The target is a thioredoxin-like fold domain-containing protein from unclassified Gammaproteobacteria.

Target sequence, possibly a single domain of the protein: MHIRFVKKIKADGNPCRKCIEVEQRLKDAGLLSRIDQIVIADETDLQSEGMRLAREYKVETAPFFIVENDAGETMVYTIFLKFLKEVLQPELTQKHHVSS

Starting nanobody, numbered sequentially along the chain: QVQLVESGGGLVQAGGSLRLSCAASGRTVSDFPMGWFRQAPGKEREFVAAISSFGGSTYYADSVKGRFTISRDNAKNTVYLQMNSLKPEDTAVYYCAAASGRRIRVFDPESYSYWGQGTQVTVSS

This is the structural model for those sequences.
């Protein structure tokens, strides 16, 4: 499993407030080490890796998470609580076996 | 390749309101920082407002803060400028623009590669 945390730098050079808040919540929970890569979406550089990822996945909010499992499947999370429950703390999520 | 078409300009009395629209085609408005600039006769083109390519951050010239609001409707591929409490000093041709490339400064017209034809706003006293 490979987790990328995409943070935005605003066009005035300041970090986005939600990016700071989410990063702090990961630190407070002891989960920041679970992030494999921090990627920067720099609004002053449309070619920055985070800006390219936002366009590729049609993401309209920051921050967001890109999660790639060992099978090469990719999931994009724009809602922190969903990312936390489904990726970092799955034992807290009650899973039902759903047959097709 | 982006094409931008402004609309909504006109004549209005001081204290009035107008809403400018900038319809984009060729590319999605969320792919670029989008901006509004204005140019009065005999003056340089000046920054009015900008909206980020994602995340919805907005930026305003000091002269319009609290009176003008930039917004984006991705479903209509359109950027808006709501202009309230208009003053005679707001009289100008208003241009919609899209930024591209690197080292973008949203307030700097040199950062913008795509421009509309402009729409006239005239505020009578």
């Amino acid at each position: 499993m490979h987790i990328r945390f995409v943070k935005k730098i605003k066009a005035d050079g300041n970090p986005c407030r939600k990016c700071i808040e989410v990063e702090q919540r990961l630190k407070d929970a002891g989960l920041l080490s679970r992030i494999d890569q921090i990627v920067i979406a720099d609004e002053t550089d449309l070619q920055s890796e985070g800006m390219r990822l936002a366009r590729e996945y049609k993401v309209e909010t920051a921050p967001f998470f890109i999660v790639e499992n060992d099978a090469g499947e990719t999931m994009v999370y724009t809602i922190f609580l969903k990312f936390l429950k489904e990726v970092l703390q799955p034992e807290l999520t009650q899973k039902h076996h759903v047959s097709s | 390749q982006v094409q931008l078409v402004e609309s909504g300009g006109g004549l209005v009395q001081a204290g009035g309101s107008l809403r400018l629209s900038c319809a984009a085609s060729g590319r999605t408005v969320s792919d670029f920082p989008m901006g509004w600039f204005r140019q009065a006769p005999g003056k340089e083109r000046e920054f009015v407002a900008a909206i980020s390519s994602f995340g919805g951050s907005t930026y305003y010239a000091d002269s319009v803060k609290g009176r003008f609001t930039i917004s984006r409707d991705n479903a209509k591929n359109t950027v808006y400028l709501q202009m309230n409490s208009l003053k005679p000093e707001d009289t100008a041709v208003y241009y919609c623009a899209a930024a591209s490339g690197r080292r973008i400064r949203v307030f700097d017209p040199e950062s913008y590669s795509y421009w509309g034809q402009g729409t006239q706003v005239t505020v009578s006293s």

All structures and outcomes described here are computed by a model, and none has been measured.

We begin with Gly55Arg in the binder's CDR2, which is predicted to hurt binding. In the starting design, Gly55 forms a backbone-to-backbone hydrogen bond with target Glu60, while the mutant cannot be placed reliably on the target. Arginine might seem a natural partner for glutamate, but such a close backbone approach may depend on glycine's small size and flexibility.

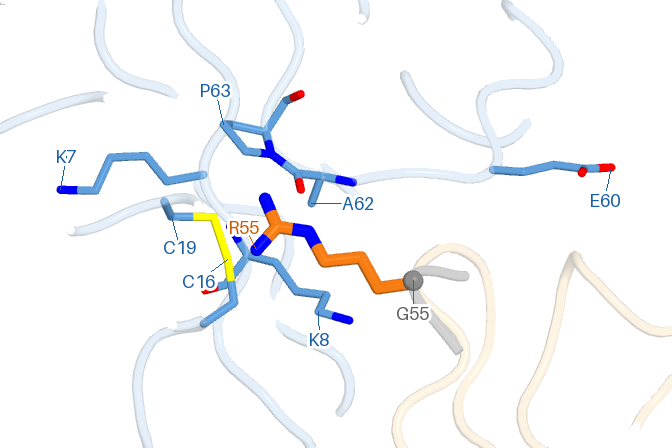
Gly55Arg laid onto the earlier design's pose near target Lys8, Glu60 and Ala62, with the old side chain gray, the new one orange and target residues blue. The close-ups each come from a single predicted structure, whose polar contacts are dashed; the text counts only contacts that most of the models share.

The Arg102Lys mutant, in CDR3, is expected to bind worse than the starting design. Arg102 lies against target Asp45 and Gln47 and forms a salt bridge with Asp45. Lysine keeps the charge but gives no dependable pose, suggesting that arginine's reach or its flat guanidinium group also matters.

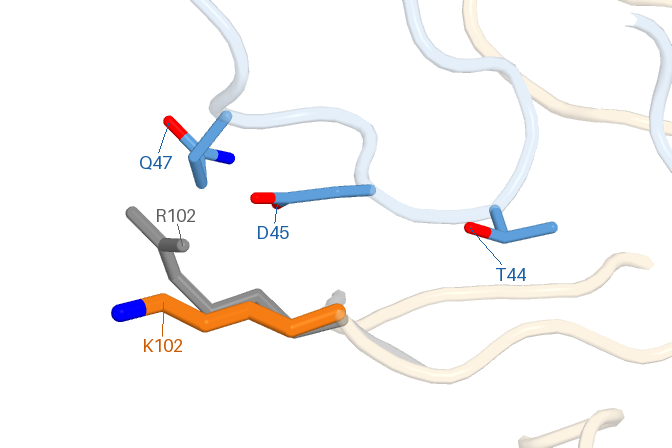
Arg102Lys with target Thr44, Asp45 and Gln47.

Together, Asp31Ile in CDR1 and Arg102Ile reduce predicted affinity. Binder Asp31 only grazes target Leu46 and Arg55, whereas Arg102 supplies the salt bridge, which isoleucine cannot make. That is a plausible cause, but the mutant's position is uncertain and the two effects cannot be separated. We keep the starting design.

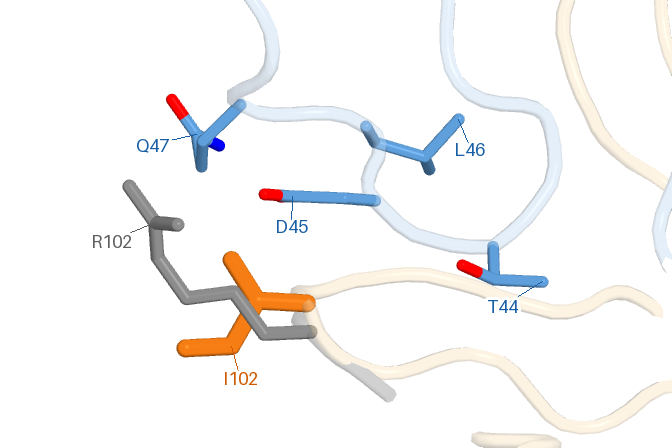
Arg102Ile with target Thr44, Asp45, Leu46 and Gln47.

Next we evaluate Ile104Tyr in CDR3, which greatly helps predicted binding. Ile104 packs against target Thr44 and Leu46 and makes a backbone hydrogen bond with Thr44. Tyrosine keeps all this and also reaches target Ala11 and Glu43, so it probably gains by spanning two target loops.

The neighbors adjust too. The backbone bond to target Leu46 passes from binder Gly101 to Arg102, and binder Arg103 loses its bond to Thr44. Binder Gly101 and Ser52 gain hydrogen bonds to target Gln47 and Lys8, respectively. This mutant becomes the best design so far.

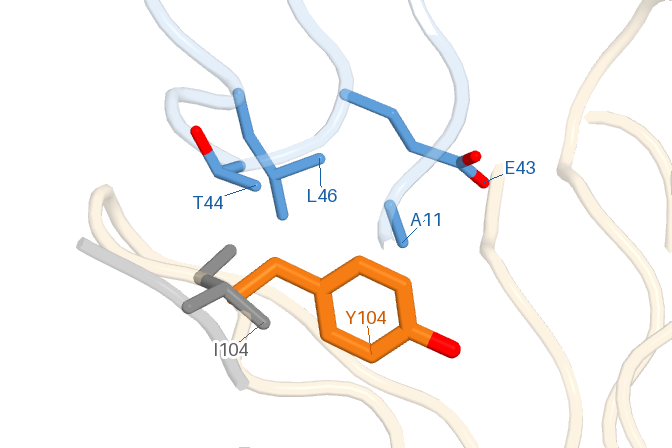
Ile104Tyr with target Ala11, Glu43, Thr44 and Leu46.

The Ser57Asn mutant, in CDR2, is modelled as binding better, and we carry it forward with Tyr104. Serine and asparagine both hydrogen-bond to target Lys8 and rest against target Lys10. The longer amide may meet the lysine at a better angle, but the contacts themselves do not explain the gain.

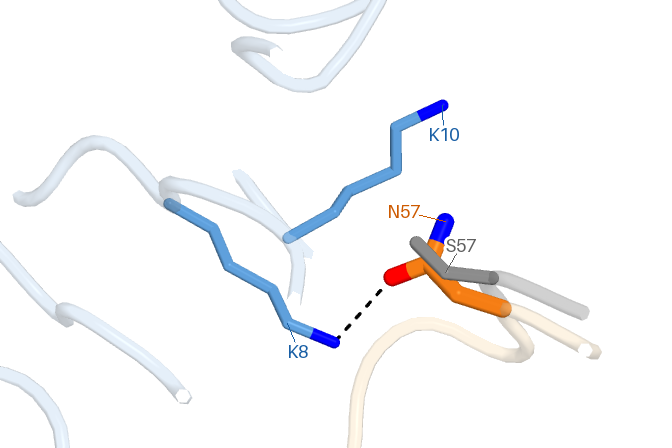
Ser57Asn with target Lys8 and Lys10.

Combining Asp31Arg with Tyr104His sharply reduces predicted affinity. Binder Asp31 just brushes target Arg55, while Tyr104 bridges the target's Ala11 and Glu43 loops. No reliable complex emerges for the mutant. Arginine could be repelled by Arg55, and the smaller, more polar histidine could pack less well; either might be responsible.

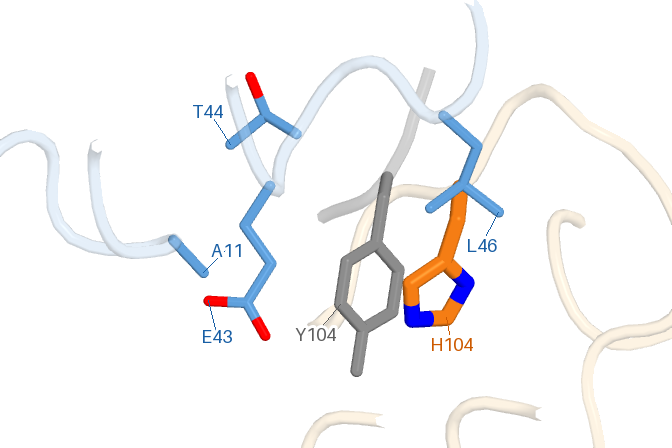
Tyr104His with target Ala11, Glu43, Thr44 and Leu46.

Tested alone, Tyr104Lys badly hurts computed binding and leaves the binder's placement unresolved. Although target Glu43 offers an opposite charge, a flexible lysine probably cannot replace the broad ring that lies against Ala11, Thr44 and Leu46.

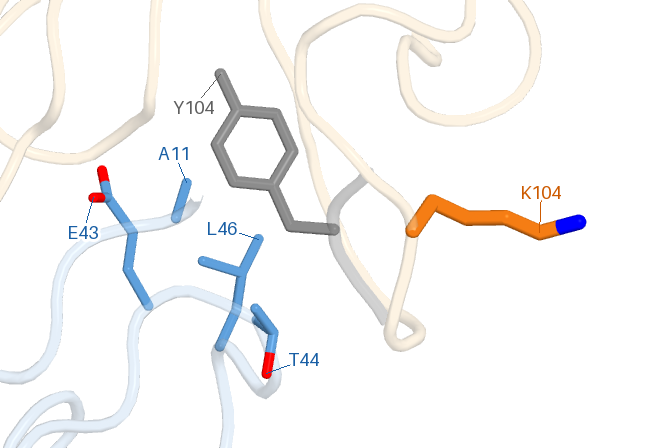
Tyr104Lys laid onto the earlier design's pose, with target Ala11, Glu43, Thr44 and Leu46.

The Tyr59Asp mutant, in CDR2, is expected to bind far worse than the best design so far. Tyr59 packs against target Ala11 and hydrogen-bonds to both its backbone and target Glu43. Aspartate makes no lasting contact, presumably because it is too short and brings negative charge toward an acidic patch. Binder Ser52 also loses its bond to Glu43, and the CDR3 backbone bonds around target Leu46 and Gln47 rearrange.

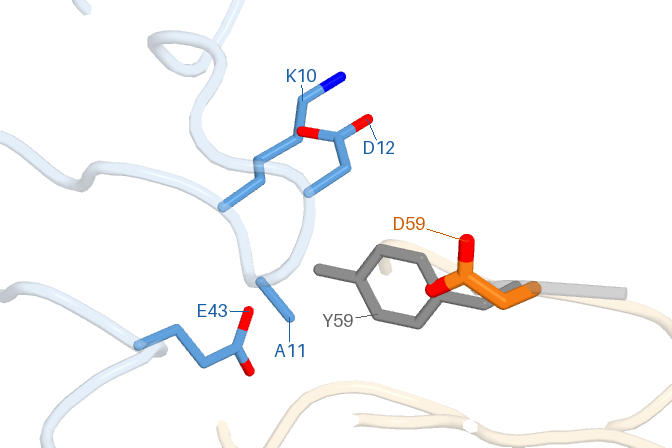
Tyr59Asp with target Lys10, Ala11, Asp12 and Glu43.

The paired CDR2 mutations Ser52Gln and Phe54Ser greatly lower predicted affinity. Binder Ser52 hydrogen-bonds to target Lys8 and Glu43. Phe54 bonds to Lys8 through its backbone and fills a pocket lined by target Lys8, Ala41, Met51, Ala54, Val59 to Ala62, and Phe64. The mutant has no trustworthy pose. Serine would leave this largely hydrophobic pocket empty and glutamine might crowd its edge, but we cannot apportion the loss.

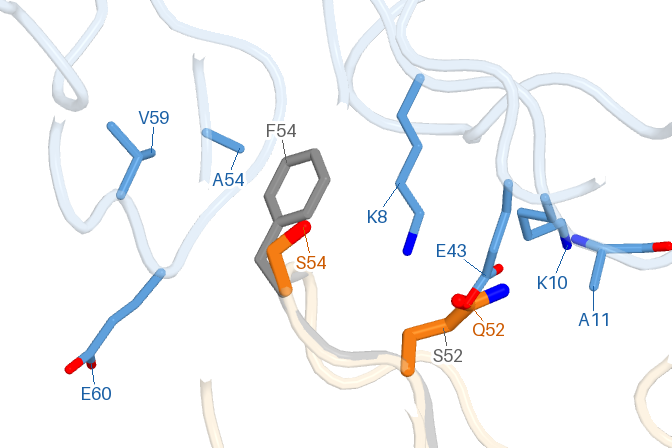
Ser52Gln and Phe54Ser laid onto the earlier design's pose, with target Lys8, Glu43, Ala54, Val59 and Glu60.

We then evaluate Gly56Tyr in CDR2, which is predicted to hurt binding severely. Gly56 makes only glancing contact with target Glu60, yet with tyrosine the model cannot settle on a complex. So little contact does not explain the loss; glycine may be needed for the shape of the loop.

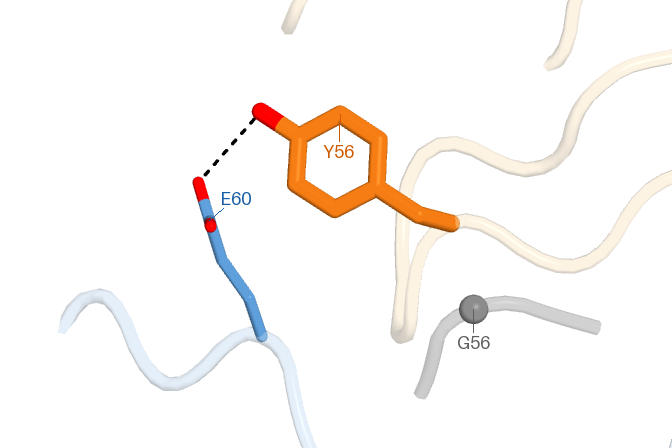
Gly56Tyr with target Glu60.

The Phe54Met mutant is modelled as a much weaker binder. Methionine keeps the backbone bond to target Lys8 and some of the packing, but loses target Ala41, Met51, Val59 and Thr61. Binder Tyr59 picks up contact with target Asp12 but loses its bond to Glu43, and binder Ser52 loses its bond to Lys8. Hydrophobicity alone seems insufficient: the pocket appears to need the bulk and shape of a ring.

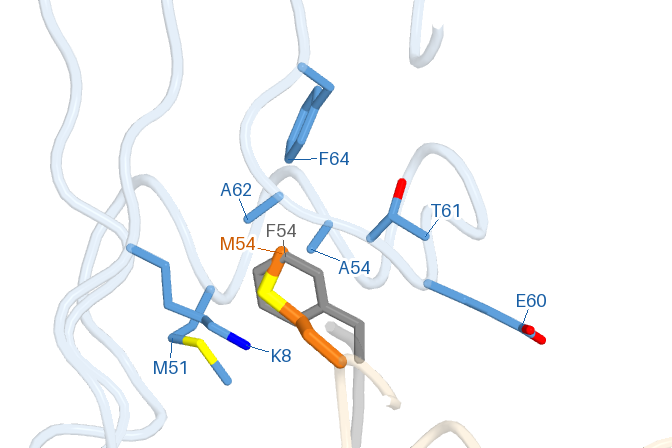
Phe54Met with target Lys8, Met51, Ala54, Ala62 and Phe64.

The Phe54Asn mutation strongly reduces predicted affinity. Where phenylalanine sits among the target's Met51, Ala54 and Phe64, asparagine yields no credible placement. A small polar amide would fill less of the pocket and be costly to remove from water, consistent with the methionine result.

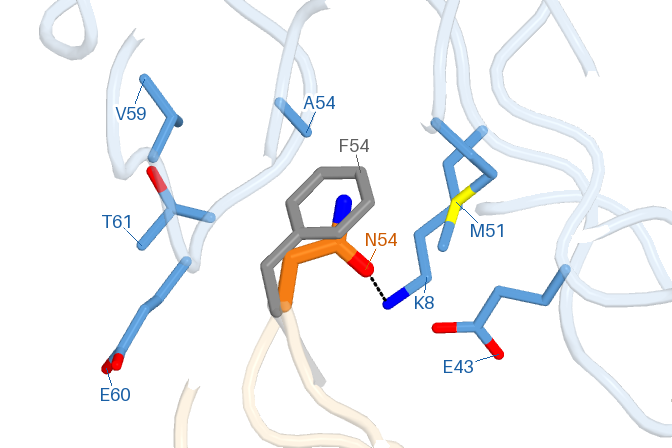
Phe54Asn with target Lys8, Met51, Ala54 and Val59.

Now consider Tyr104Phe, which greatly hurts predicted binding. Phenylalanine packs against the same target residues as tyrosine and keeps the backbone bond to Thr44. Nearby, binder Gly101 loses its bond to target Gln47, and binder Arg102 no longer packs against Asp45. The hydroxyl may help seat CDR3, but it has no identified hydrogen bond to the target, so the contacts account only partly for so large a drop.

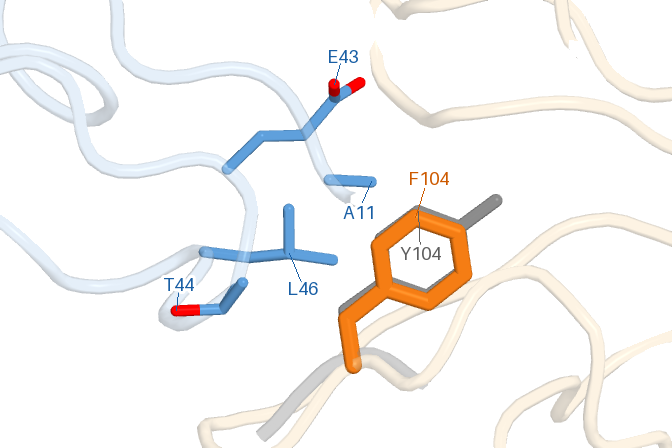
Tyr104Phe with target Ala11, Glu43, Thr44 and Leu46.

The mutant carrying Asp31Trp and Tyr59Lys is expected to bind far worse, and its pose is uncertain. Tryptophan adds bulk where binder Asp31 only skims target Arg55, while lysine removes the tyrosine that joins target Ala11 and Glu43. The earlier Tyr59Asp result makes position 59 a suspect, without clearing position 31.

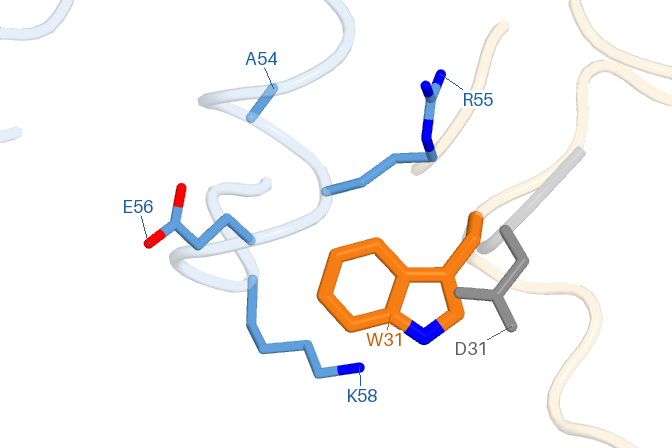
Asp31Trp laid onto the earlier design's pose, with target Ala54, Arg55, Glu56 and Lys58.

The Arg103Lys mutation in CDR3 is about neutral for predicted affinity, so we retain arginine. Both side chains are only marginally in contact with target Thr44. The same exchange is harmful at position 102, probably because that arginine has a salt bridge to maintain.

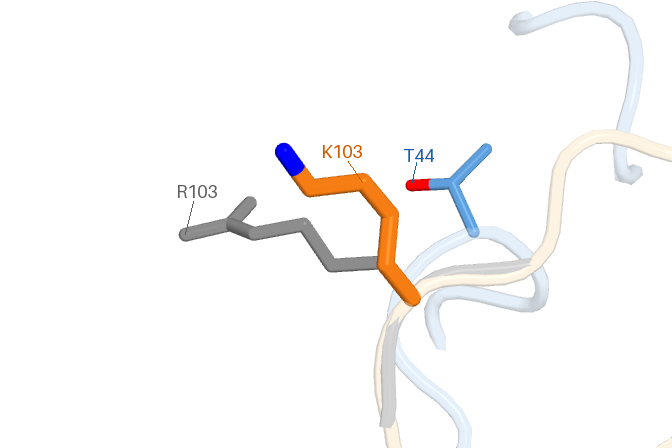
Arg103Lys with target Thr44.

We evaluate Arg102Tyr together with Tyr104Leu, which is predicted to hurt binding greatly. Binder Arg102 lies near the like charge of target Arg52, but it also pairs with Asp45 and bonds to the Leu46 backbone. Tyrosine there would give up the salt bridge, while leucine at 104 may not span the two target loops. With no secure pose, neither can be singled out.

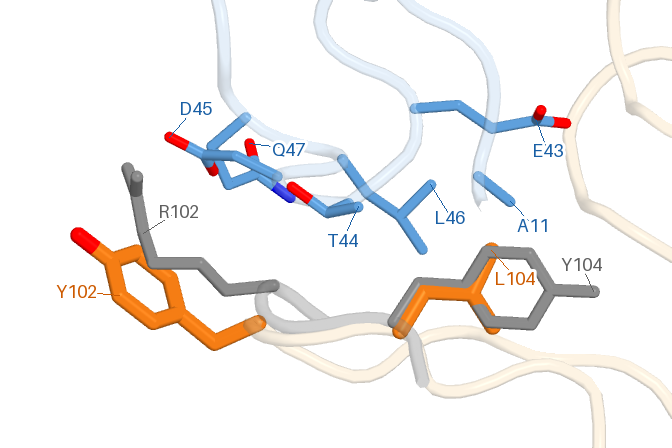
Arg102Tyr and Tyr104Leu with target Ala11 and Glu43 through Gln47.

The mutant with Asn57Trp and, in CDR3, Val106Leu is modelled as binding far worse. Binder Asn57 hydrogen-bonds to target Lys8 and touches Lys10, and Val106 packs against target Ala11. Both replacements are larger and could crowd this region, but the complex is too uncertain to show which does.

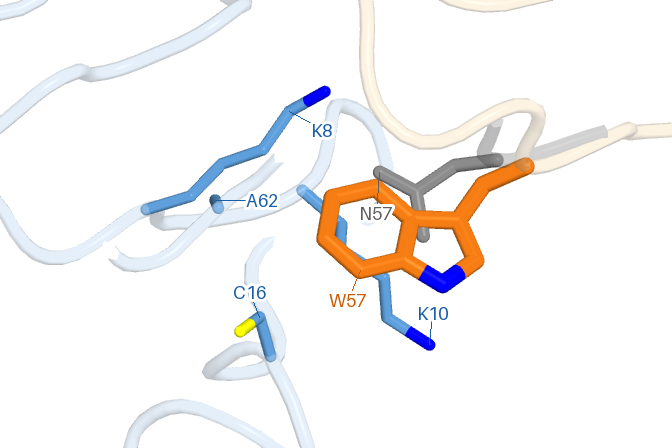
Asn57Trp with target Lys8, Lys10, Cys16 and Ala62.

Pairing Asn57Trp with Phe107Gly in CDR3 enhances predicted affinity, and we keep both. Tryptophan gives up the hydrogen bond to target Lys8 but packs against Lys8, Lys10 and Cys16; lysine's hydrocarbon stem is a good surface for an aromatic ring. Neither phenylalanine nor glycine at 107 holds a contact with the target, so any effect there is probably indirect. Target Glu43 gains hydrogen bonds from binder Ser53 and packing from Pro33. Binder Ser52, Tyr59 and Asn74 lose their bonds to target Lys8, Glu43 and Glu60, respectively.

Neither mutation is tested alone, so the credit belongs to the pair. The previous mutant may suffer from Leu106, or Trp57 may work only alongside Gly107.

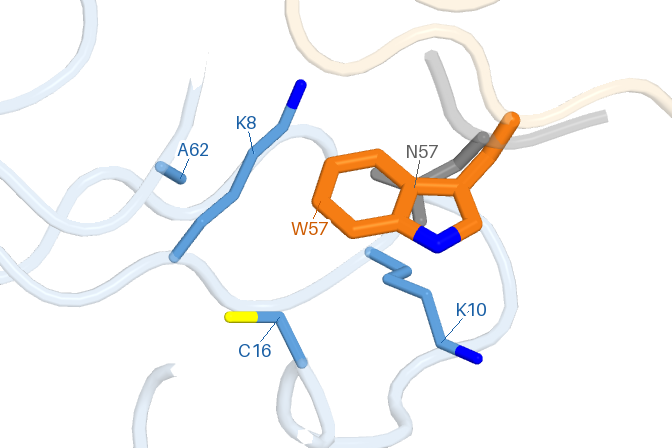
Asn57Trp with target Lys8, Lys10, Cys16 and Ala62.

This mutant is the best design overall. It differs from the start by Ser57Trp (by way of asparagine), Ile104Tyr and Phe107Gly, and is predicted to bind far better, with a confidently modelled interface.

Final sequence: QVQLVESGGGLVQAGGSLRLSCAASGRTVSDFPMGWFRQAPGKEREFVAAISSFGGWTYYADSVKGRFTISRDNAKNTVYLQMNSLKPEDTAVYYCAAASGRRYRVGDPESYSYWGQGTQVTVSS

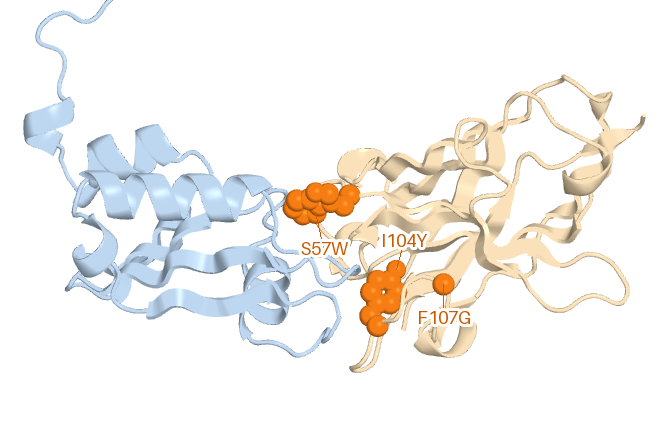
The whole final complex, with the target pale blue, the binder pale orange and side chains that differ from the start as orange spheres.

The predictions favor a binder with two aromatic anchors. Phenylalanine at 54 fills the target pocket around Met51, Ala54 and Phe64, where methionine and asparagine fall far short. Tyrosine at 104 spans target Ala11, Glu43, Thr44 and Leu46, and even phenylalanine does not replace it. Around these, the predictions favor arginine at 102 for target Asp45, tyrosine at 59 against Ala11, and small hydrogen-bonding serines at 52 and 53 for Glu43. At 57, asparagine improves on serine, and tryptophan against target Lys8, Lys10 and Cys16 does better still when accompanied by Gly107.

The predictions argue against bulky replacements for the binder's Gly55 and Gly56, and against adding a charge merely because the target has an opposite one nearby. Positions 31 and 106 change only in unfavorable pairs, so their own preferences remain unknown. A conservative exchange is tolerated at peripheral position 103, but at 54, 102 and 104 the models favor the exact side chain over a close chemical relative.